# Mutating a minibinder against a Pseudanabaena DUF3143 protein

The target was a DUF3143 domain-containing protein from an unclassified Pseudanabaena, possibly a single domain of the full protein.

Target sequence: MHLPSSDTPLYNHPLPAIESWLQNQGCKQDKNNVSSWYVRRNGWEAEISMDIEEIRVRYINAIAGNKDIQRVFPYSLSRRDIEDAIFTGP

Starting binder, 89 residues: SIEELKRAFLQFVTGGEYIAELAEHVGNLIKEYAKLSEEARKEAEKLLKMMGEFVSVYDFLSEEEREKYRKKLRKQAKKLIKAIERALQ

The two are predicted to dock like this:
């Protein structure tokens, strides 16, 4: 999928482009919940949810005591900013 | 499912020049969910009206004006989603 430039706000990406971008980052779409994506990296893992007004990221077991960290990003951010924020990790 | 409705709506609101074609698909899903309750019907009617207006004016709007419409659409879609969730509890 051709992606808009990385300076483009995410709300100006067609949804297939957003989904291709997530696949290129190594995320796997949940077959039972198409808005939910999972990624595993060295030292952390996360669920990324494409919600109506925002992107929600849940870093699984990111805090001692098996507690999650949740972050929320507006679609008005550029793809570069969102990519940096999510995939740097908790 | 509600998640399929969310995805169809996101595809519509980000669809650019293809919003008219995408409106038909998401509109059909909205109409199906509107049957779940009076609250869902009310919110669905508002959302469908706003979607039709957006499609009709889209080519004549600046990108700033388009984004203002998208924010209103997203707020209304969230109200519909909450009504659907309440109806399914």
């Amino acid at each position: 999928m051709h992606l808009p430039s990385s300076d483009t706000p995410l709300y100006n990406h067609p949804l297939p482009a957003i989904e291709s971008w997530l696949q290129n980052q190594g995320c796997k779409q949940d077959k039972n919940n198409v808005s939910s994506w999972y990624v595993r990296r060295n030292g952390w893992e996360a669920e990324i949810s494409m919600d109506i007004e925002e992107i929600r990221v849940r870093y699984i077991n990111a805090i001692a005591g098996n507690k999650d960290i949740q972050r929320v990003f507006p679609y008005s951010l550029s793809r570069r900013d969102i990519e940096d924020a999510i995939f740097t990790g908790p | 499912s509600i998640e399929e409705l969310k995805r169809a709506f996101l595809q519509f609101v980000t669809g650019g020049e293809y919003i008219a074609e995408l409106a038909e698909h998401v509109g059909n899903l909205i109409k199906e969910y509107a049957k779940l309750s009076e609250e869902a019907r009310k919110e669905a009617e508002k959302l469908l009206k706003m979607m039709g207006e957006f499609v009709s004016v889209y080519d004549f709007l600046s990108e700033e004006e388009r984004e203002k419409y998208r924010k209103k659409l997203r707020k209304q879609a969230k109200k519909l989603i909450k009504a659907i969730e309440r109806a399914l509890q």

The target's site combined helical residues (Leu15, Pro16, Glu19), strand residues (Met50, Arg56) and loops, including Tyr11–Pro14, Asn33–Ser35, Asp51–Glu54 and Tyr75. All structures and binding outcomes here came from calculation, not experiment.

The starting binder could not be placed reliably on the target and served as the first lead. Each trial mutated the current lead, and only favored changes were carried forward.

## Trial 1: p.Arg7Glu + p.Phe9Val + p.Lys78Glu

Predicted binding was reduced. The mutations reversed charges in binder helices 1 and 4 and shrank an aromatic side chain in helix 1. Neither design docked convincingly, so contacts offered no explanation.

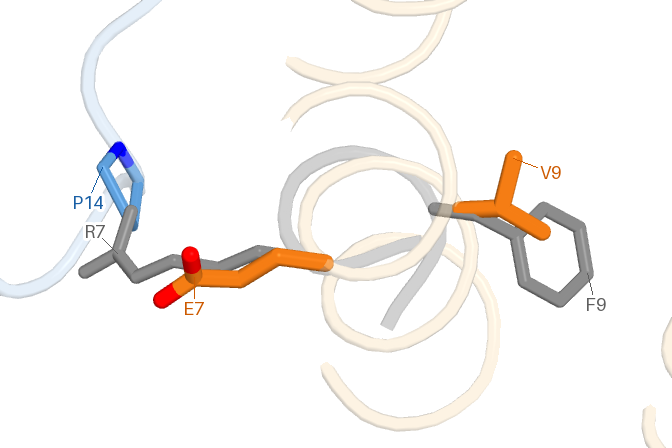
Mutations p.Arg7Glu + p.Phe9Val with target Pro14, the old binder laid onto the new pose; close-ups show old side chains gray, new ones orange and target residues blue. In every panel, a dashed line is a polar contact in that particular model; only those that persist from model to model count as bonds in the text.

## Trial 2: p.Glu3Leu + p.Glu63Asp + p.Glu67Ile

The calculation disfavored this set. Glutamates in helices 1 and 4 became hydrophobic, and another in helix 4 was shortened. Placement remained uncertain, leaving the cause unknown.

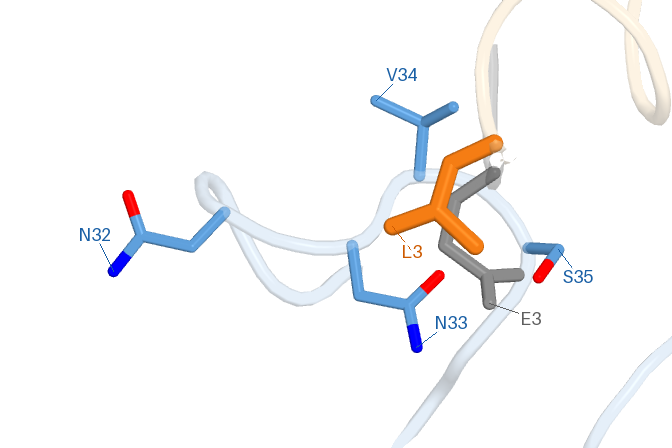
Mutation p.Glu3Leu with target Asn32, Asn33, Val34 and Ser35.

## Trial 3: p.Gly16Lys

Predicted affinity rose, and this variant became the current lead. The binder now had a credible pose, in which Lys16, in the loop after helix 1, hydrogen-bonded to target Asn12. Lysine's polar reach may have helped, as may replacing a flexible glycine.

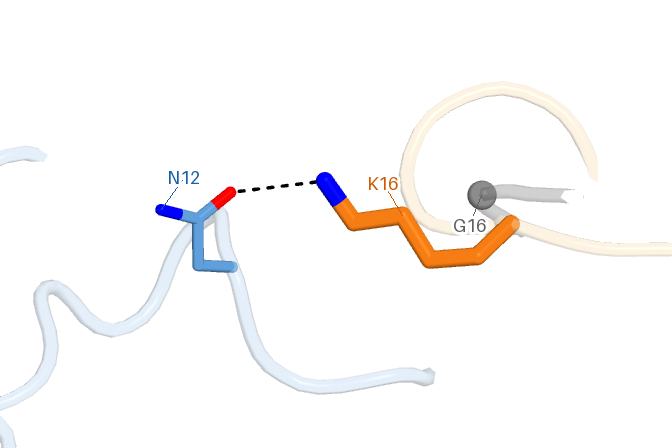
Mutation p.Gly16Lys with target Asn12.

## Trial 4: p.Leu10Met

The modelled interaction got much weaker. Leu10, in helix 1, had nestled against target Leu15 and Met50; with methionine, the binder no longer docked reliably. Both are hydrophobic, so this patch probably needed leucine's compact, branched shape.

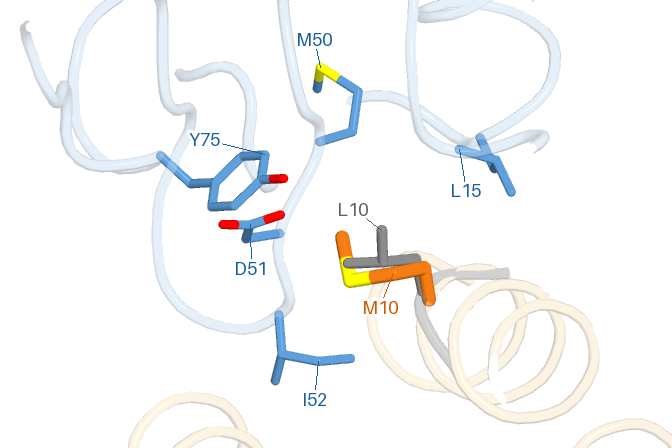
Mutation p.Leu10Met with target Leu15, Met50 and Ile52.

## Trial 5: p.Lys6Leu + p.Lys75His

Predicted affinity fell sharply, and the pose became uncertain. Binder Lys6, in helix 1, had formed a salt bridge with target Asp51 and leaned on Ile52, while Lys75, in helix 4, only grazed target Glu53. Leucine cannot form that bridge, a plausible but unisolated cause.

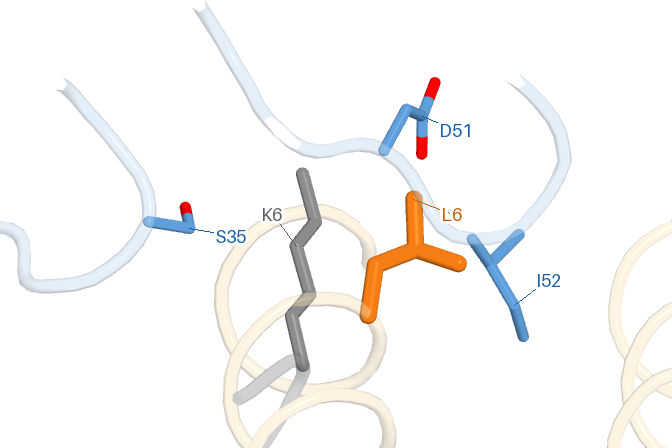
Mutation p.Lys6Leu with target Ser35, Asp51 and Ile52.

## Trial 6: p.Thr14Asn + p.Lys16Ser

This pair was strongly disfavored by the calculation. Thr14, in helix 1, had rested on target Pro14 and hydrogen-bonded to the target's Leu15 backbone; loop residue Lys16 had bonded to target Asn12. The variant had no dependable placement. Asparagine lacks threonine's methyl group and serine lacks lysine's reach, so either could have mattered.

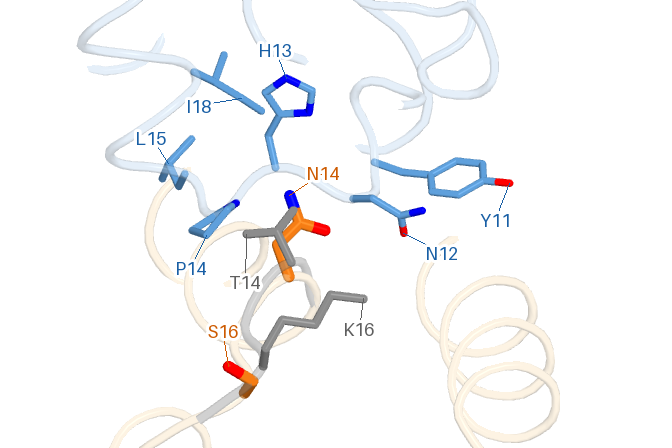
Mutations p.Thr14Asn + p.Lys16Ser with target Asn12, Pro14 and Leu15.

## Trial 7: p.Arg7Gln + p.Phe9Met

Predicted binding was greatly reduced. In helix 1, Arg7 had paired with target Glu19 and lain against Leu15 and Val34, while Phe9 met target Ile52. Removing the charge and the ring together left docking unresolved.

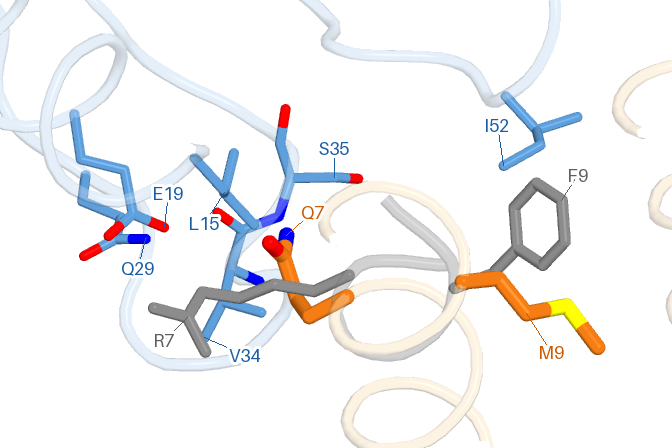
Mutations p.Arg7Gln + p.Phe9Met with target Leu15, Glu19, Val34 and Ile52.

## Trial 8: p.Gln11Arg + p.Arg41Glu

The modelled interaction got stronger, and both mutations joined the current lead. Arg11, in helix 1, lay against target Leu15 as glutamine had, while binder Arg7 lost its contact there. Position 41, in helix 3, made no lasting target contact in either form. These contacts did not explain the gain.

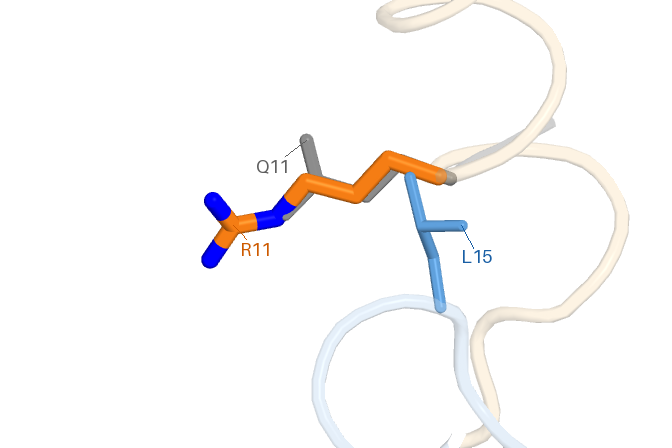
Mutation p.Gln11Arg with target Leu15.

## Trial 9: p.Glu4Asp + p.Lys6Arg

Predicted affinity dropped steeply. Both helix 1 mutations preserved charge. Asp4 skimmed target Val34 as glutamate had, and Arg6 kept the Asp51 salt bridge and Ile52 contact while also pressing against Asp51. The contacts gave no clear reason for the loss.

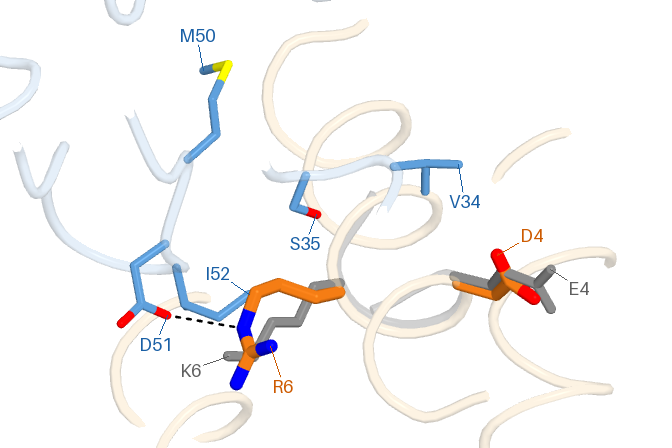
Mutations p.Lys6Arg + p.Glu4Asp with target Val34, Asp51 and Ile52.

## Trial 10: p.Leu10Met + p.Lys16Met

The calculation strongly disfavored the pair, and no reliable pose emerged. Leu10 had covered target Leu15 and Met50, whereas Lys16 only brushed target Asn12 and Pro14 in this lead. Methionine at position 10 had been damaging alone and may have accounted for the result.

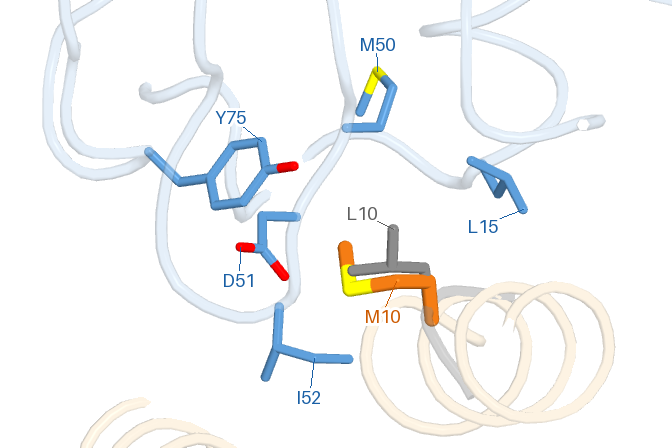
Mutation p.Leu10Met with target Leu15, Met50 and Ile52.

## Trial 11: p.Glu3Arg + p.Phe9Tyr

Predicted binding was much reduced, with the binder's position left in doubt. In helix 1, Glu3 had touched target Asn33 and hydrogen-bonded to Ser35, and Phe9 had contacted target Ile52. Arginine cannot accept hydrogen bonds as glutamate does, and tyrosine adds a polar hydroxyl; either might have fitted poorly.

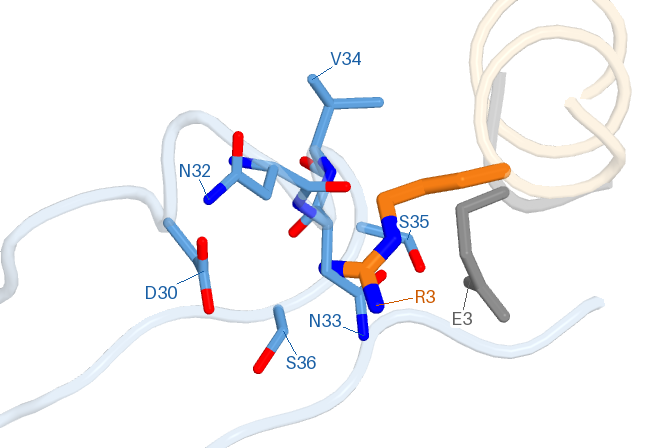
Mutation p.Glu3Arg with target Asn33, Val34 and Ser35, the variant laid onto the earlier design's pose.

## Trial 12: p.Lys46Glu + p.Tyr69His + p.Ile81Val

Predicted binding was improved, and all three mutations were kept. Positions 46 (helix 3) and 69 (helix 4) had no persistent target contact before or after. Val81, in helix 4, grazed target Ile52 just as isoleucine had, so contacts left the improvement unexplained.

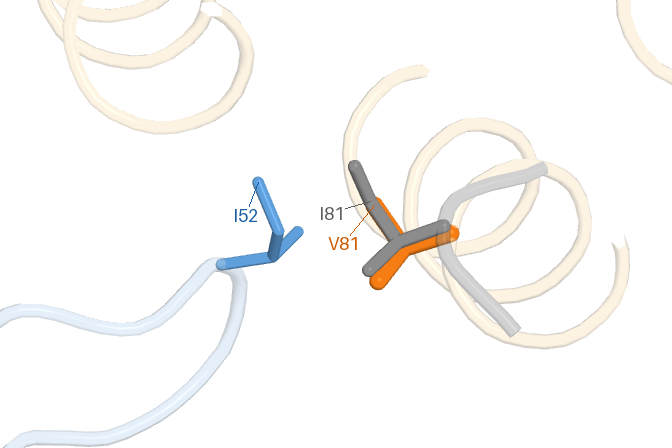
Mutation p.Ile81Val with target Ile52.

## Trial 13: p.Thr14Leu + p.Arg74Tyr + p.Lys75His

The modelled interaction weakened greatly. Leu14 met target Tyr11, giving up threonine's Pro14 contact and Leu15 backbone bond. In helix 4, Tyr74 lay on target Ile52 and Glu53 without arginine's bond to the Ile52 backbone, and His75 lost lysine's faint Glu53 contact.

Elsewhere, binder Leu10 gained target Tyr75 but lost Leu15, Lys16 settled against Asn12 and Pro14, and Glu3 lost its Ser35 bond. The new packing apparently did not compensate for the missing hydrogen bonds.

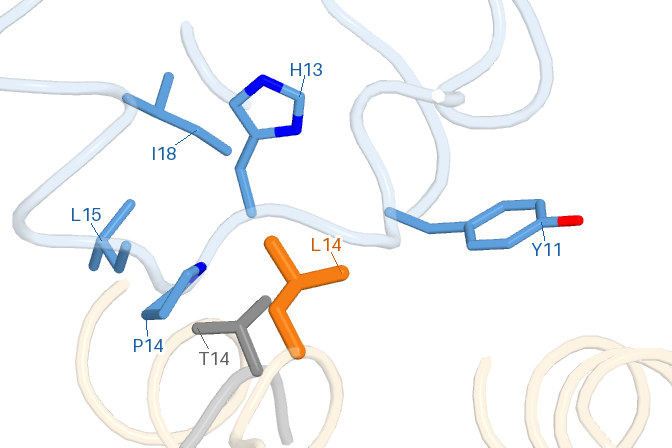
Mutation p.Thr14Leu with target Tyr11, Pro14 and Leu15.

## Trial 14: p.Leu10Arg + p.Lys16Thr

Predicted affinity fell heavily. The current lead had Leu10 against target Leu15 and Met50 and Lys16 bonded to target Asn12, but the variant could not be placed with confidence. A charge on that hydrophobic patch was probably costly, though the shorter Thr16 may have contributed.

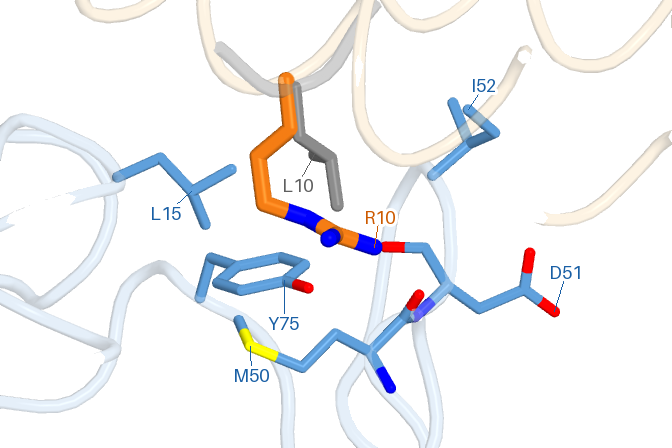
Mutation p.Leu10Arg with target Leu15, Met50 and Ile52, the variant laid onto the earlier design's pose.

## Trial 15: p.Arg7Lys + p.Lys78Glu

This combination was heavily disfavored by the calculation, and docking became unreliable. Arg7 had bridged to target Glu19 and touched Val34; Lys78, in helix 4, had lain along target Glu53. Glu78 could have repelled that acid, although its effect was not isolated.

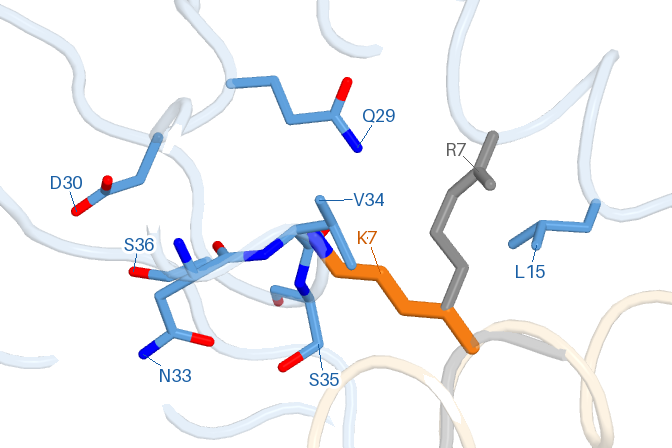
Mutation p.Arg7Lys with target Leu15, Asn33 and Val34, the variant laid onto the earlier design's pose.

## Trial 16: p.Arg7Lys + p.Lys82Arg

Predicted binding was sharply reduced. Lys7 retained the target Glu19 salt bridge and Val34 contact and added Leu15. Position 82, in helix 4, had no sustained target contact either way. Arginine's broad guanidinium group may have suited position 7 better, but the contacts did not show why.

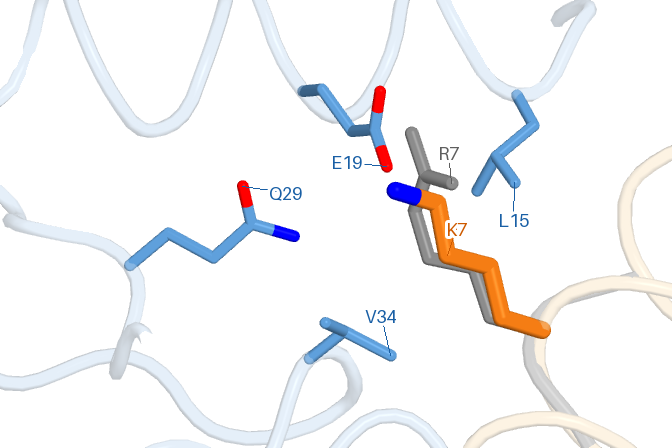
Mutation p.Arg7Lys with target Leu15, Glu19 and Val34.

## Trial 17: p.Tyr58Phe + p.Glu67Val

The calculation favored this pair, which entered the current lead. Val67, in helix 4, rested on target Tyr11 as glutamate had, and binder Val81 now sat against target Ile52. Position 58, in helix 3, still made no regular target contact. A nonpolar valine may have suited the Tyr11 ring better, though the mutations were not separated.

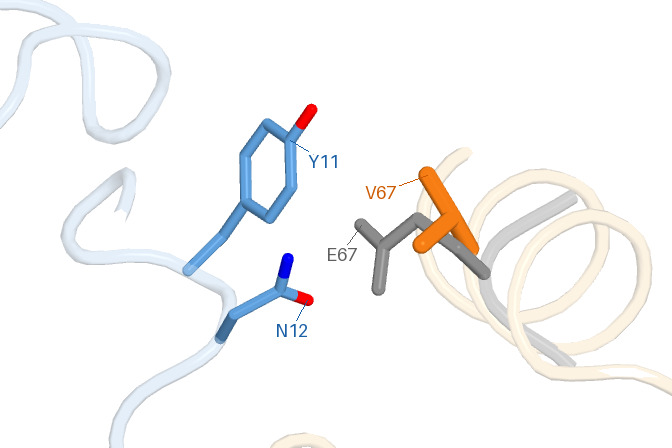
Mutation p.Glu67Val with target Tyr11 and Asn12.

## Trial 18: p.Ala40Leu + p.Val67Glu + p.Glu85Lys

The modelled interaction became far weaker. The restored Glu67 still met target Tyr11, while positions 40 (helix 3) and 85 (helix 4) remained without stable target contacts. Binder Arg74 gained packing against target Ile52, and Val81 lost it. This was consistent with a preference for Val67, but the other mutations could also have been responsible.

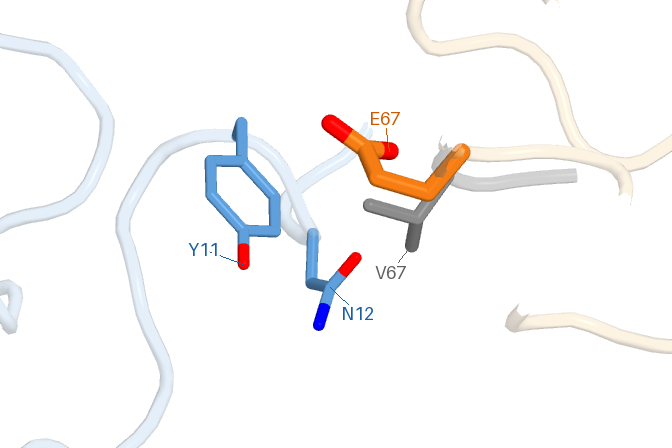
Mutation p.Val67Glu with target Tyr11 and Asn12.

## The final design

The best design came from trial 17 and carried p.Gln11Arg + p.Gly16Lys + p.Arg41Glu + p.Lys46Glu + p.Tyr58Phe + p.Glu67Val + p.Tyr69His + p.Ile81Val. Its predicted binding was far better than the starting binder's, and its interface was modelled with confidence.

Final sequence: SIEELKRAFLRFVTGKEYIAELAEHVGNLIKEYAKLSEEAEKEAEELLKMMGEFVSVFDFLSEEERVKHRKKLRKQAKKLVKAIERALQ

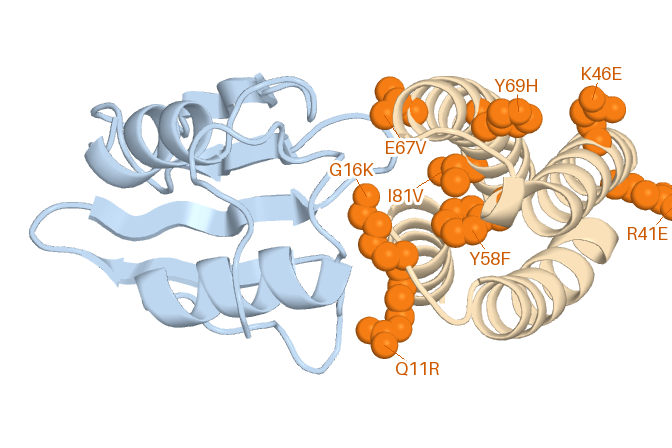
The final complex, with the target pale blue, the binder pale orange and side chains that differ from the start as orange spheres.

## What the predictions favored

The predictions favored an interface carried by binder helices 1 and 4. The clearest preferences, each tested alone, were leucine over methionine at position 10, against target Leu15 and Met50, and lysine over glycine at position 16, which finally rested on target Pro14.

Other preferences were inferred from contacts and combined mutations. Positive side chains faced the target's acids: Lys6 with Asp51 (despite the nearby target Arg56), Arg7 with Glu19, and Lys78 with Glu53. Hydrogen bonds ran from binder Glu3 to target Ser35, Thr14 to the Leu15 backbone, and Arg74 to the Ile52 backbone. Nonpolar Phe9, Ala77 and Val81 gathered around target Ile52, while Val67 met Tyr11, Arg11 met Leu15, and Arg74 also touched Tyr75.

The predictions argued against replacing Leu10, removing those positive charges, or trading the hydrogen bonds for hydrophobic bulk. Even variants that exchanged lysine and arginine at positions 6 or 7 were disfavored, so preserving a salt bridge did not guarantee preserving predicted affinity.